Scientist: A phenylalanine in a loop is the only aromatic residue at this site on a DUF1795 domain-containing protein from Amycolatopsis.

The target is: MNTTVPLEFIVPTGWVQVAADTVGAPEGSAVLLDAATRGSGFTTNITVGGEEEPAGRRLADVADDVLRDLEAAATDVVADGRDVLEDPDGQEGLVQQVRLTAEIDGARYRLVQSQVFRPLPGAVLRIVLTATEDRFPVLVKDFEAFVGTVRQRR

The starting 70-residue minibinder is: MKEIKYKSKNGNILRVRYKIKDGMASIIVFHEGKDKEHKFKIPFKNEKQLKFKIFSIVARFYYSFLEFSN

Predicted complex (target, then binder):
Amino acid sequence: MNTTVPLEFIVPTGWVQVAADTVGAPEGSAVLLDAATRGSGFTTNITVGGEEEPAGRRLADVADDVLRDLEAAATDVVADGRDVLEDPDGQEGLVQQVRLTAEIDGARYRLVQSQVFRPLPGAVLRIVLTATEDRFPVLVKDFEAFVGTVRQRR
Amino acid sequence: MKEIKYKSKNGNILRVRYKIKDGMASIIVFHEGKDKEHKFKIPFKNEKQLKFKIFSIVARFYYSFLEFSN
Repeated sequence: MNTTVPLEFIVPTGWVQVAADTVGAPEGSAVLLDAATRGSGFTTNITVGGEEEPAGRRLADVADDVLRDLEAAATDVVADGRDVLEDPDGQEGLVQQVRLTAEIDGARYRLVQSQVFRPLPGAVLRIVLTATEDRFPVLVKDFEAFVGTVRQRR
Repeated sequence: MKEIKYKSKNGNILRVRYKIKDGMASIIVFHEGKDKEHKFKIPFKNEKQLKFKIFSIVARFYYSFLEFSN
């Protein structure tokens, strides 16, 4: 059973939200684009969504699954580590940083992801920043602030 | 075999074809107009999760193909 969790958040200055169905994203997902990077070859993006998880799944298990899927899809995936993240309600979340390389239209992009996982009733909230290696350091603080604005509506 | 098409900002088309067997999806990603393809397999629990996984991979590697005019 797919769980579509209604979410709300504050779109950061300089970012735009696009309709998920126009970019092929699953129902209930949100996609935010860093407007300054549009047209540069790789558009920096944030994806937000809740994914149904059975009772008893730990956040680390979900993060392992995500890493395994990335490693299956690419050959240059490097996991930089994990840390514990406390959400606004004091519940324990998890952040995972991953480096990878993408080839898009004949150009190679070195990318860094910050993947945030938080518990929700019957689901795990996934918030993922994907940026080029040179952009990631200047965005990480703004991303952390954005993550703090994401919450379940109602 | 099922297929998802993504159109880039520049009008190029990324095609994602996949088939399902025994809880695994065999995925092939094609860039329209290019000969090179990318193949991989991932596990999934249901079709909604599979579409989420496919989108997650495409967004990370091929975002220029997710951008449509609006």

Colleague: All the structures and binding effects here are model predictions, not experimental findings.

Scientist: The first trial changes binder Arg60 to Thr and Ser64 to Asp. The helical arginine sits near target Arg126, and the loop serine grazes target Gly41 and Ile104. What happens?

Colleague: A predicted gain makes this the baseline. Thr60 meets target Leu100 and hydrogen-bonds to Gln113, while Asp64 lies near the target's like-charged Asp105. Relieving repulsion between the arginines may help, but neither edit is isolated.

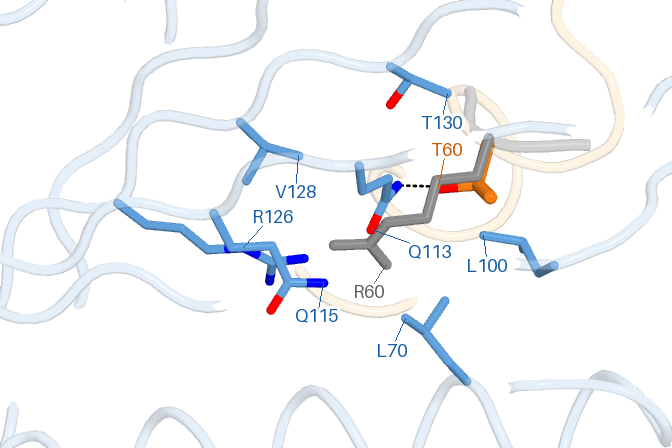
Arg60 to Thr near target Leu100, Gln113 and Arg126, with the old side chain gray, the new orange and target residues blue. In every panel, a dashed line is a polar contact in that particular model; the discussion ignores those that don't recur across predictions.

Scientist: What about Tyr6 to Phe, on a strand touching target Val23 and Gly24?

Colleague: Little changes, so the baseline stays. Phe6 keeps the Gly24 contact, and the hydroxyl seems dispensable.

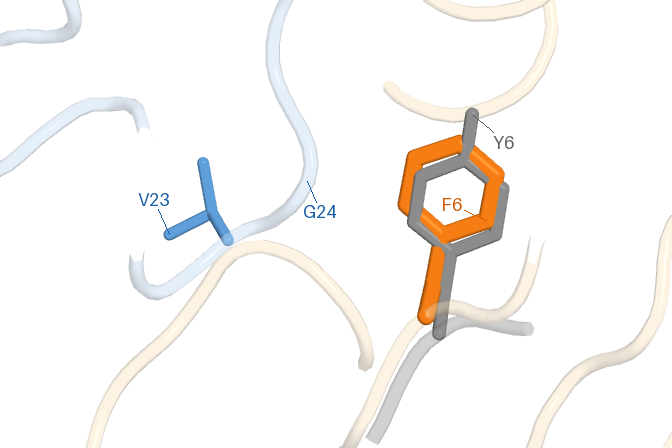
Tyr6 to Phe beside target Val23 and Gly24.

Scientist: And His38 to Ile? This strand histidine hydrogen-bonds to the target's Ala73 backbone.

Colleague: The result is level, and the edit is dropped. Ile38 finds no lasting contact, though a new salt bridge from binder Lys36 to target Glu103 may compensate.

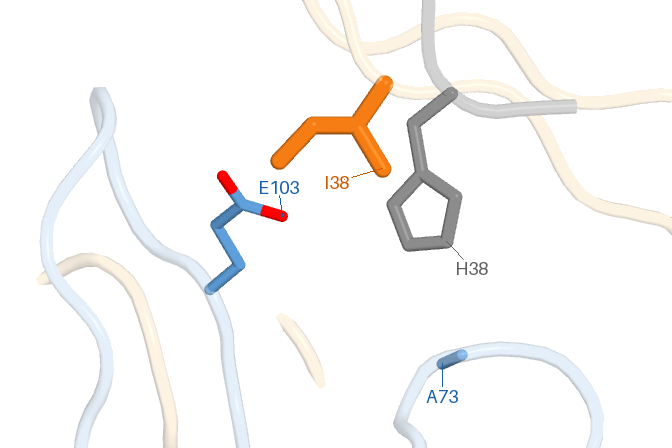
His38 to Ile near target Ala73 and Glu103.

Scientist: What of Ile57 to Arg, where the helix just brushes target Ala73?

Colleague: A large predicted loss rules it out. The binder cannot be placed reliably, so contacts offer no explanation. Perhaps a long, charged side chain does not fit.

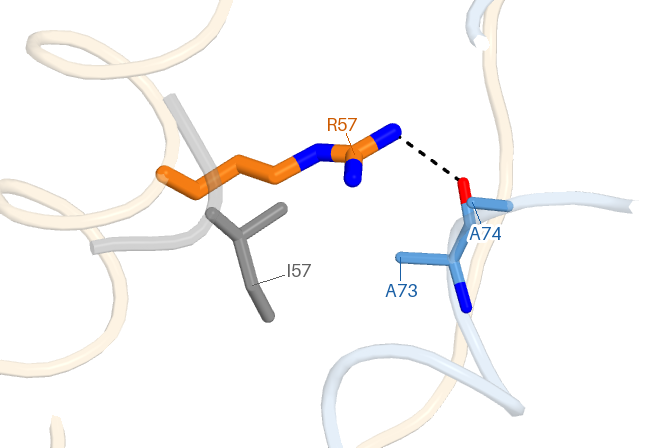
Ile57 to Arg near target Ala73 and Ala74.

Scientist: Helical Phe55 rests against target Gly24, Ala25, Pro26 and Val31. How does Phe55 to Pro fare?

Colleague: The modelled interface deteriorates, and the baseline stays. Placement becomes uncertain; proline removes the aromatic ring and probably distorts the helix.

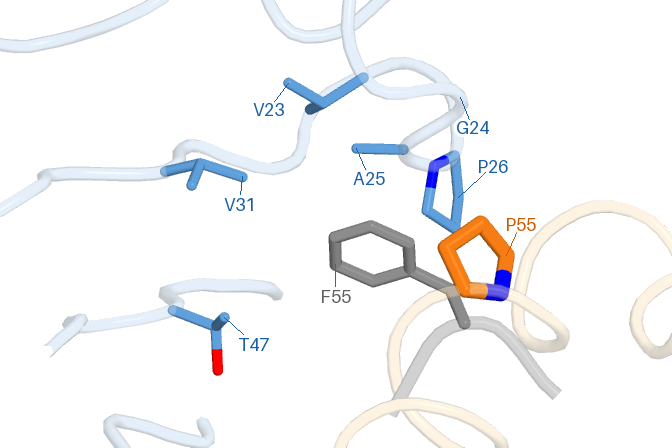
Phe55 to Pro, overlaid on the earlier pose, near target Gly24, Pro26 and Val31.

Scientist: And Ile42 to Lys, on the strand lying against target Asp69?

Colleague: It brings a large predicted loss and is discarded. No dependable pose emerges. Although lysine could pair with aspartate, the position may need branched, nonpolar packing.

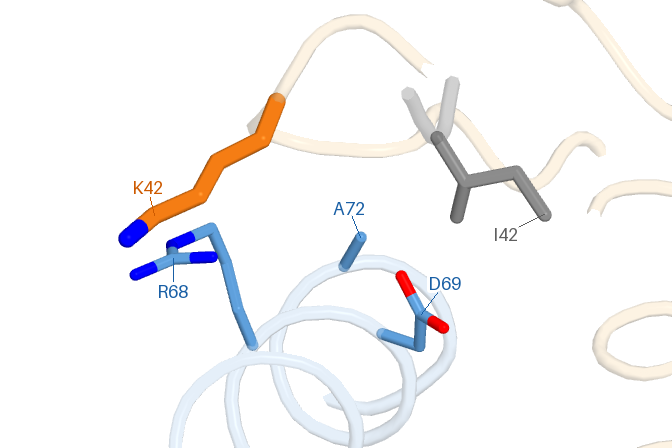
Ile42 to Lys, overlaid on the earlier pose, near target Arg68, Asp69 and Ala72.

Scientist: Take Lys5 to Ile with Gln49 to His. The strand lysine has no steady partner, while the helical glutamine hydrogen-bonds to target Glu51.

Colleague: The prediction hardly moves, and neither is kept. Ile5 stays unengaged and His49 preserves the hydrogen bond, apparently a like-for-like exchange.

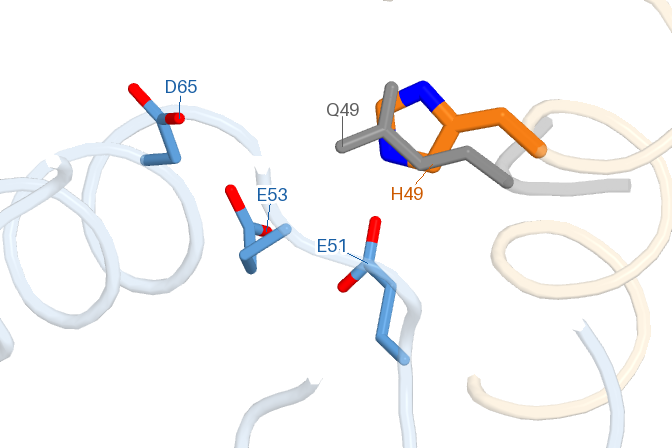
Gln49 to His near target Glu51, Glu53 and Asp65.

Scientist: What about Phe40 to Arg with Lys53 to Arg? The strand phenylalanine covers target Ala72 and Ala73, and the helical lysine pairs with target Asp69.

Colleague: That is a predicted loss, so both go. The pose shifts: Arg40 hydrogen-bonds to the Ala73 backbone, and Arg53 switches to target Glu51, near Arg126. Lost packing or charge repulsion could be responsible.

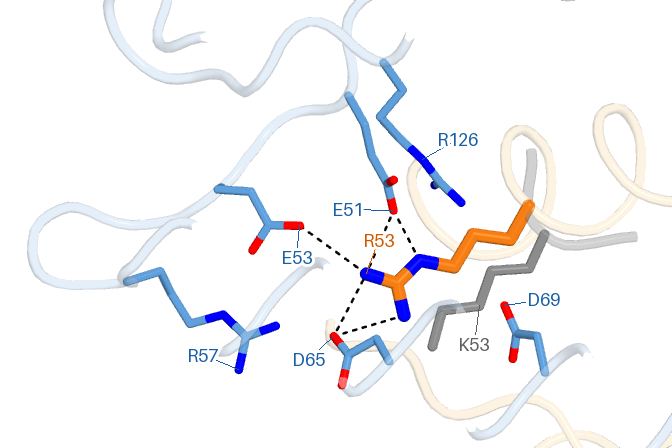
Lys53 to Arg near target Glu51, Asp69 and Arg126.

Scientist: And Lys48 to Leu with Gln49 to Arg? These helix residues contact target Met1 and Glu51, respectively.

Colleague: The modelled interface deteriorates, and the pair is dropped. Leu48 touches target Asn2, while Arg49 forms salt bridges with target Glu51, Glu53 and Asp65 but approaches Arg57. Binder Lys45 loses its Glu53 bridge, so the positive side chains may compete.

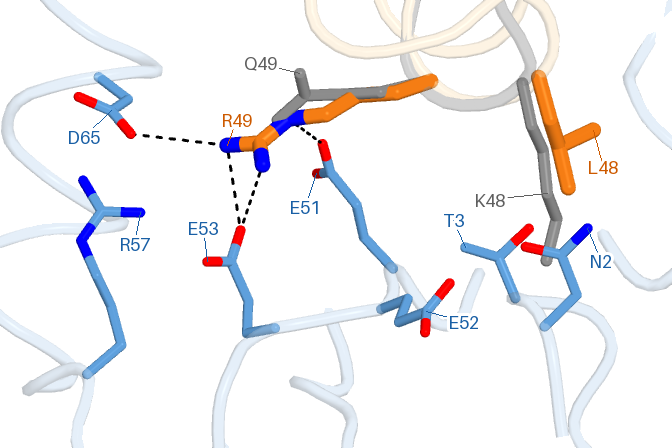
Gln49 to Arg and Lys48 to Leu near target Asn2, Glu51, Glu53 and Arg57.

Scientist: Consider Phe55 to Leu with Phe61 to Tyr. The first covers the target's Pro26 patch, and the second touches target Leu70, Ala73, Ala74, Leu100 and Ala102.

Colleague: It is about even, leaving the baseline in place. Leu55 meets target Val23, Ala25 and Val31, and Tyr61 retains Ala74, Leu100 and Ala102. Both nonpolar patches seem adequately covered.

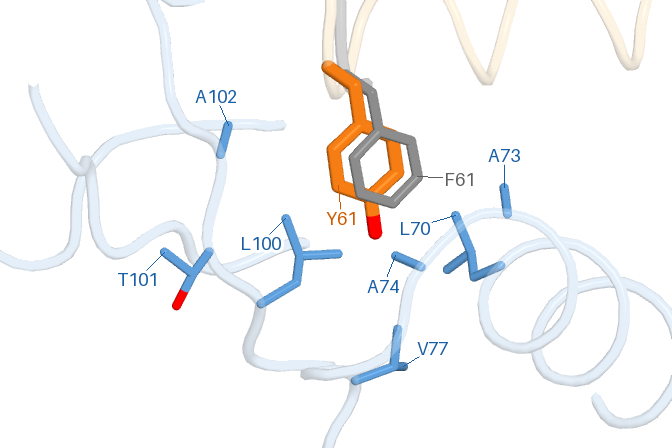
Phe61 to Tyr near target Ala74, Leu100 and Ala102.

Scientist: Does Ser69 to Gln matter, on a strand skimming target Val18 and Thr22?

Colleague: Not appreciably, and it is not kept. Gln69 has no stable target contact, so its extra length probably goes unused.

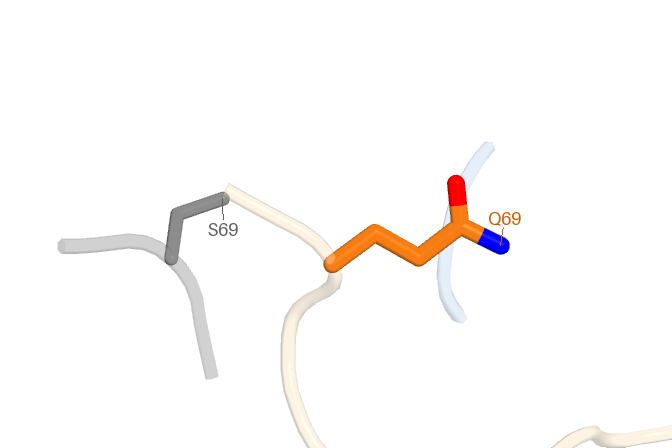
Ser69 to Gln, with the old binder overlaid on the new pose.

Scientist: What about Lys45 to Arg? This loop lysine pairs with target Glu53, close to Arg57.

Colleague: The modelled interface improves, giving a new baseline. Arg45 keeps both neighbours, hydrogen-bonds to the target's Glu52 backbone and rests against Pro54. Its broad guanidinium group likely allows the added contacts.

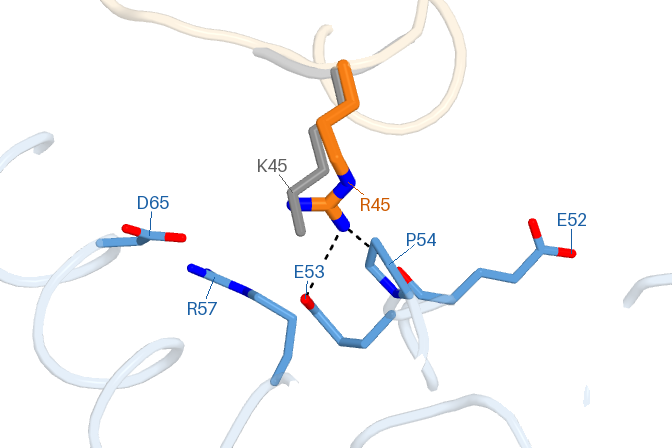
Lys45 to Arg near target Glu52, Glu53 and Pro54.

Scientist: Suppose Arg45 to Lys reverses that, alongside His38 to Asn and Phe52 to Ile. His38 contacts target Ala73, and helical Phe52 touches target Pro26.

Colleague: There is no clear change, so the baseline stands. Lys45 loses arginine's extra contacts, Asn38 disengages and Ile52 keeps Pro26. New contacts, including binder Lys48 with target Thr3, may offset the losses.

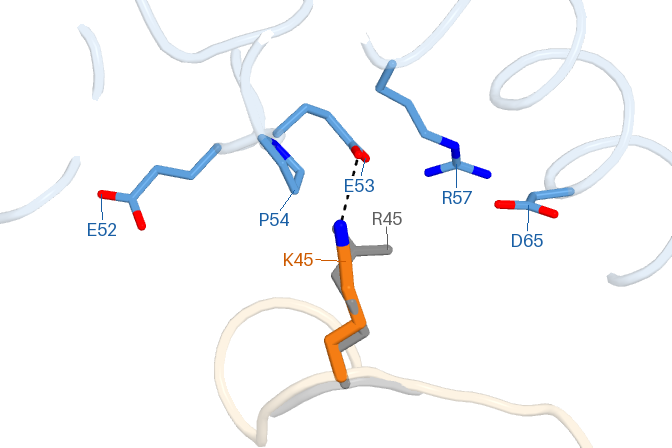
Arg45 to Lys near target Glu52, Glu53 and Pro54.

Scientist: And Phe52 to Thr alone, at that Pro26 contact?

Colleague: Essentially a tie, and Phe52 stays. Threonine touches target Pro26 and Glu51, suggesting that a ring is unnecessary here.

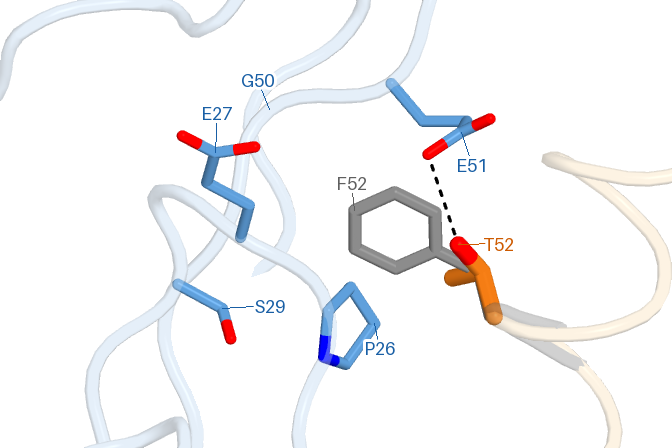
Phe52 to Thr near target Pro26 and Glu51.

Scientist: What does Tyr63 to Gly do? The loop tyrosine lies against target Phe42 and Thr43.

Colleague: It gives a large predicted gain and joins the baseline. Gly63 only grazes the target, but binder Phe55 reaches target Thr47, binder Ala59's backbone hydrogen-bonds to target Asn45, and binder Asp64 meets target Gly39. Less bulk or a freer backbone probably lets the neighbours settle closer.

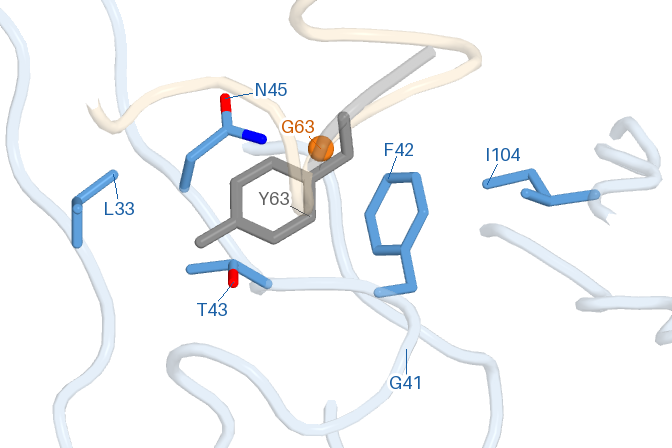
Tyr63 to Gly near target Phe42, Thr43 and Asn45.

Scientist: How about Tyr62 to Phe with Glu67 to Ala? The loop tyrosine brushes target Phe42 and Ile104, and the strand glutamate pairs with target Arg38.

Colleague: The modelled interface deteriorates sharply, so neither survives. Phe62 skims Ile104, Ala67 offers Arg38 only a backbone hydrogen bond, and binder Asp64 loses its hold on Phe42. The missing charge, the missing hydroxyl or both could matter.

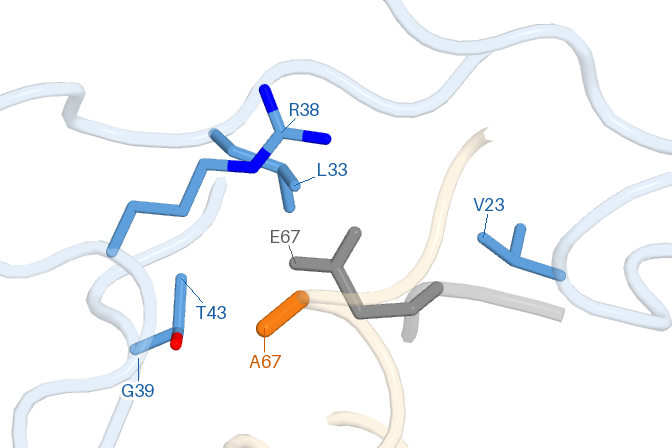
Glu67 to Ala near target Leu33 and Arg38.

Scientist: And Pro43 to Ile, Lys48 to Met and Glu67 to Ile? Strand residue Pro43 grazes target Asp69, Lys48 skims target Thr3 and Thr4, and Glu67 has that salt bridge.

Colleague: A predicted loss leaves the baseline unchanged. Ile43 still grazes Asp69, Met48 meets target Asn2, and Ile67 touches Arg38 without pairing charges. The bridge is again a suspect, though the first trial gains despite losing it.

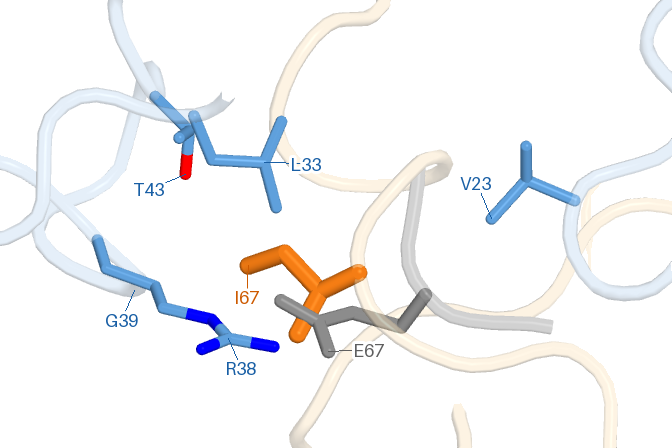
Glu67 to Ile near target Leu33 and Arg38.

Scientist: What about His31 to Ile, Gln49 to His and Phe61 to Leu? Strand residue His31 hydrogen-bonds to target Asp105, Gln49 to target Glu51, and Phe61 fills the patch around target Leu70 and Leu100.

Colleague: Together they yield a predicted gain and become the baseline. Ile31 rests against Asp105, His49 keeps its bond, and Leu61 touches target Ala73, Ala74 and Ala102. Binder Phe52 and Ile57 gain contacts, perhaps because the helix seats better. No single edit can take the credit.

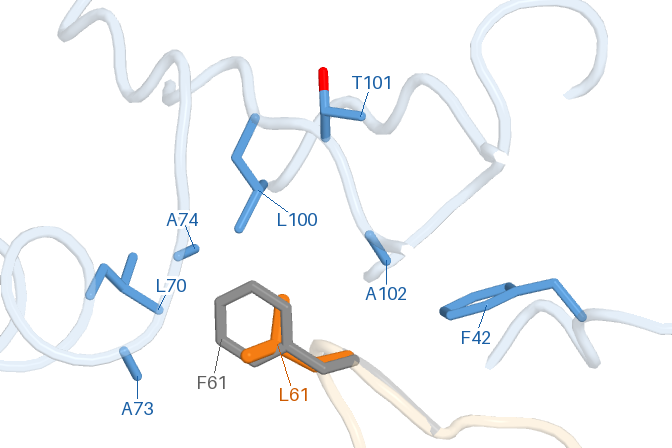
Phe61 to Leu near target Ala73, Ala74 and Ala102.

Scientist: And Tyr6 to Phe with Phe40 to Pro? Tyr6 now only brushes target Val23 and Gly24, while Phe40 covers target Ala72 and Ala73.

Colleague: The modelled interface deteriorates, and both are dropped. Phe6 touches Gly24, Pro40 retains only Ala73, and binder Asp64 loses contacts. Since Tyr6 to Phe alone is neutral earlier, proline is the likelier cause, covering less surface and perhaps disturbing the strand.

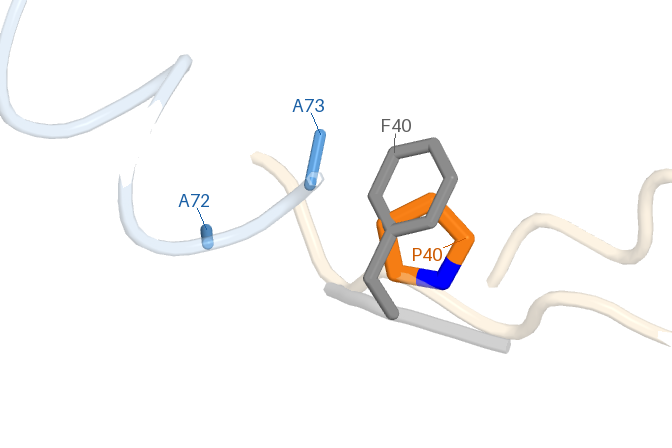
Phe40 to Pro beside target Ala72 and Ala73.

Scientist: Which design is best overall?

Colleague: The one carrying Ile31, Arg45, His49, Thr60, Leu61, Gly63 and Asp64, a large predicted gain over the start.

Its sequence is: MKEIKYKSKNGNILRVRYKIKDGMASIIVFIEGKDKEHKFKIPFRNEKHLKFKIFSIVATLYGDFLEFSN

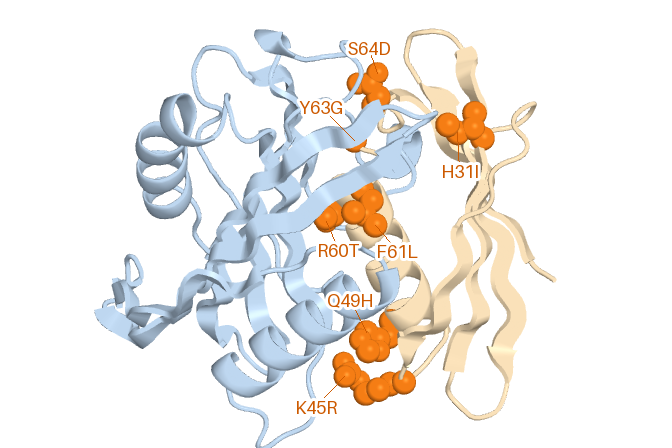
The final complex, with the target pale blue, the binder pale orange and side chains that differ from the start as orange spheres.

Scientist: So what does this target want from a binder?

Colleague: The predictions favor nonpolar side chains at binder positions 40, 42, 57 and 61, along the target's Asp69 to Ala74 stretch, and at 55, against its Pro26 patch. Around these, binder Arg45, Lys53 and Glu67 pair with target Glu53, Asp69 and Arg38, while His or Gln at 49 hydrogen-bonds to target Glu51.

They also favor glycine at binder position 63 and, as a pair, Thr60 and Asp64, which end up hydrogen-bonding to target Gln113 and the Gly41 to Thr43 loop, respectively. Binder positions 6, 38, 52 and 69 look tolerant. The predictions argue against Lys42, Arg57 and Pro55 in the binder and, less certainly because those edits come in combinations, against Arg49 or replacing Phe40 or Glu67.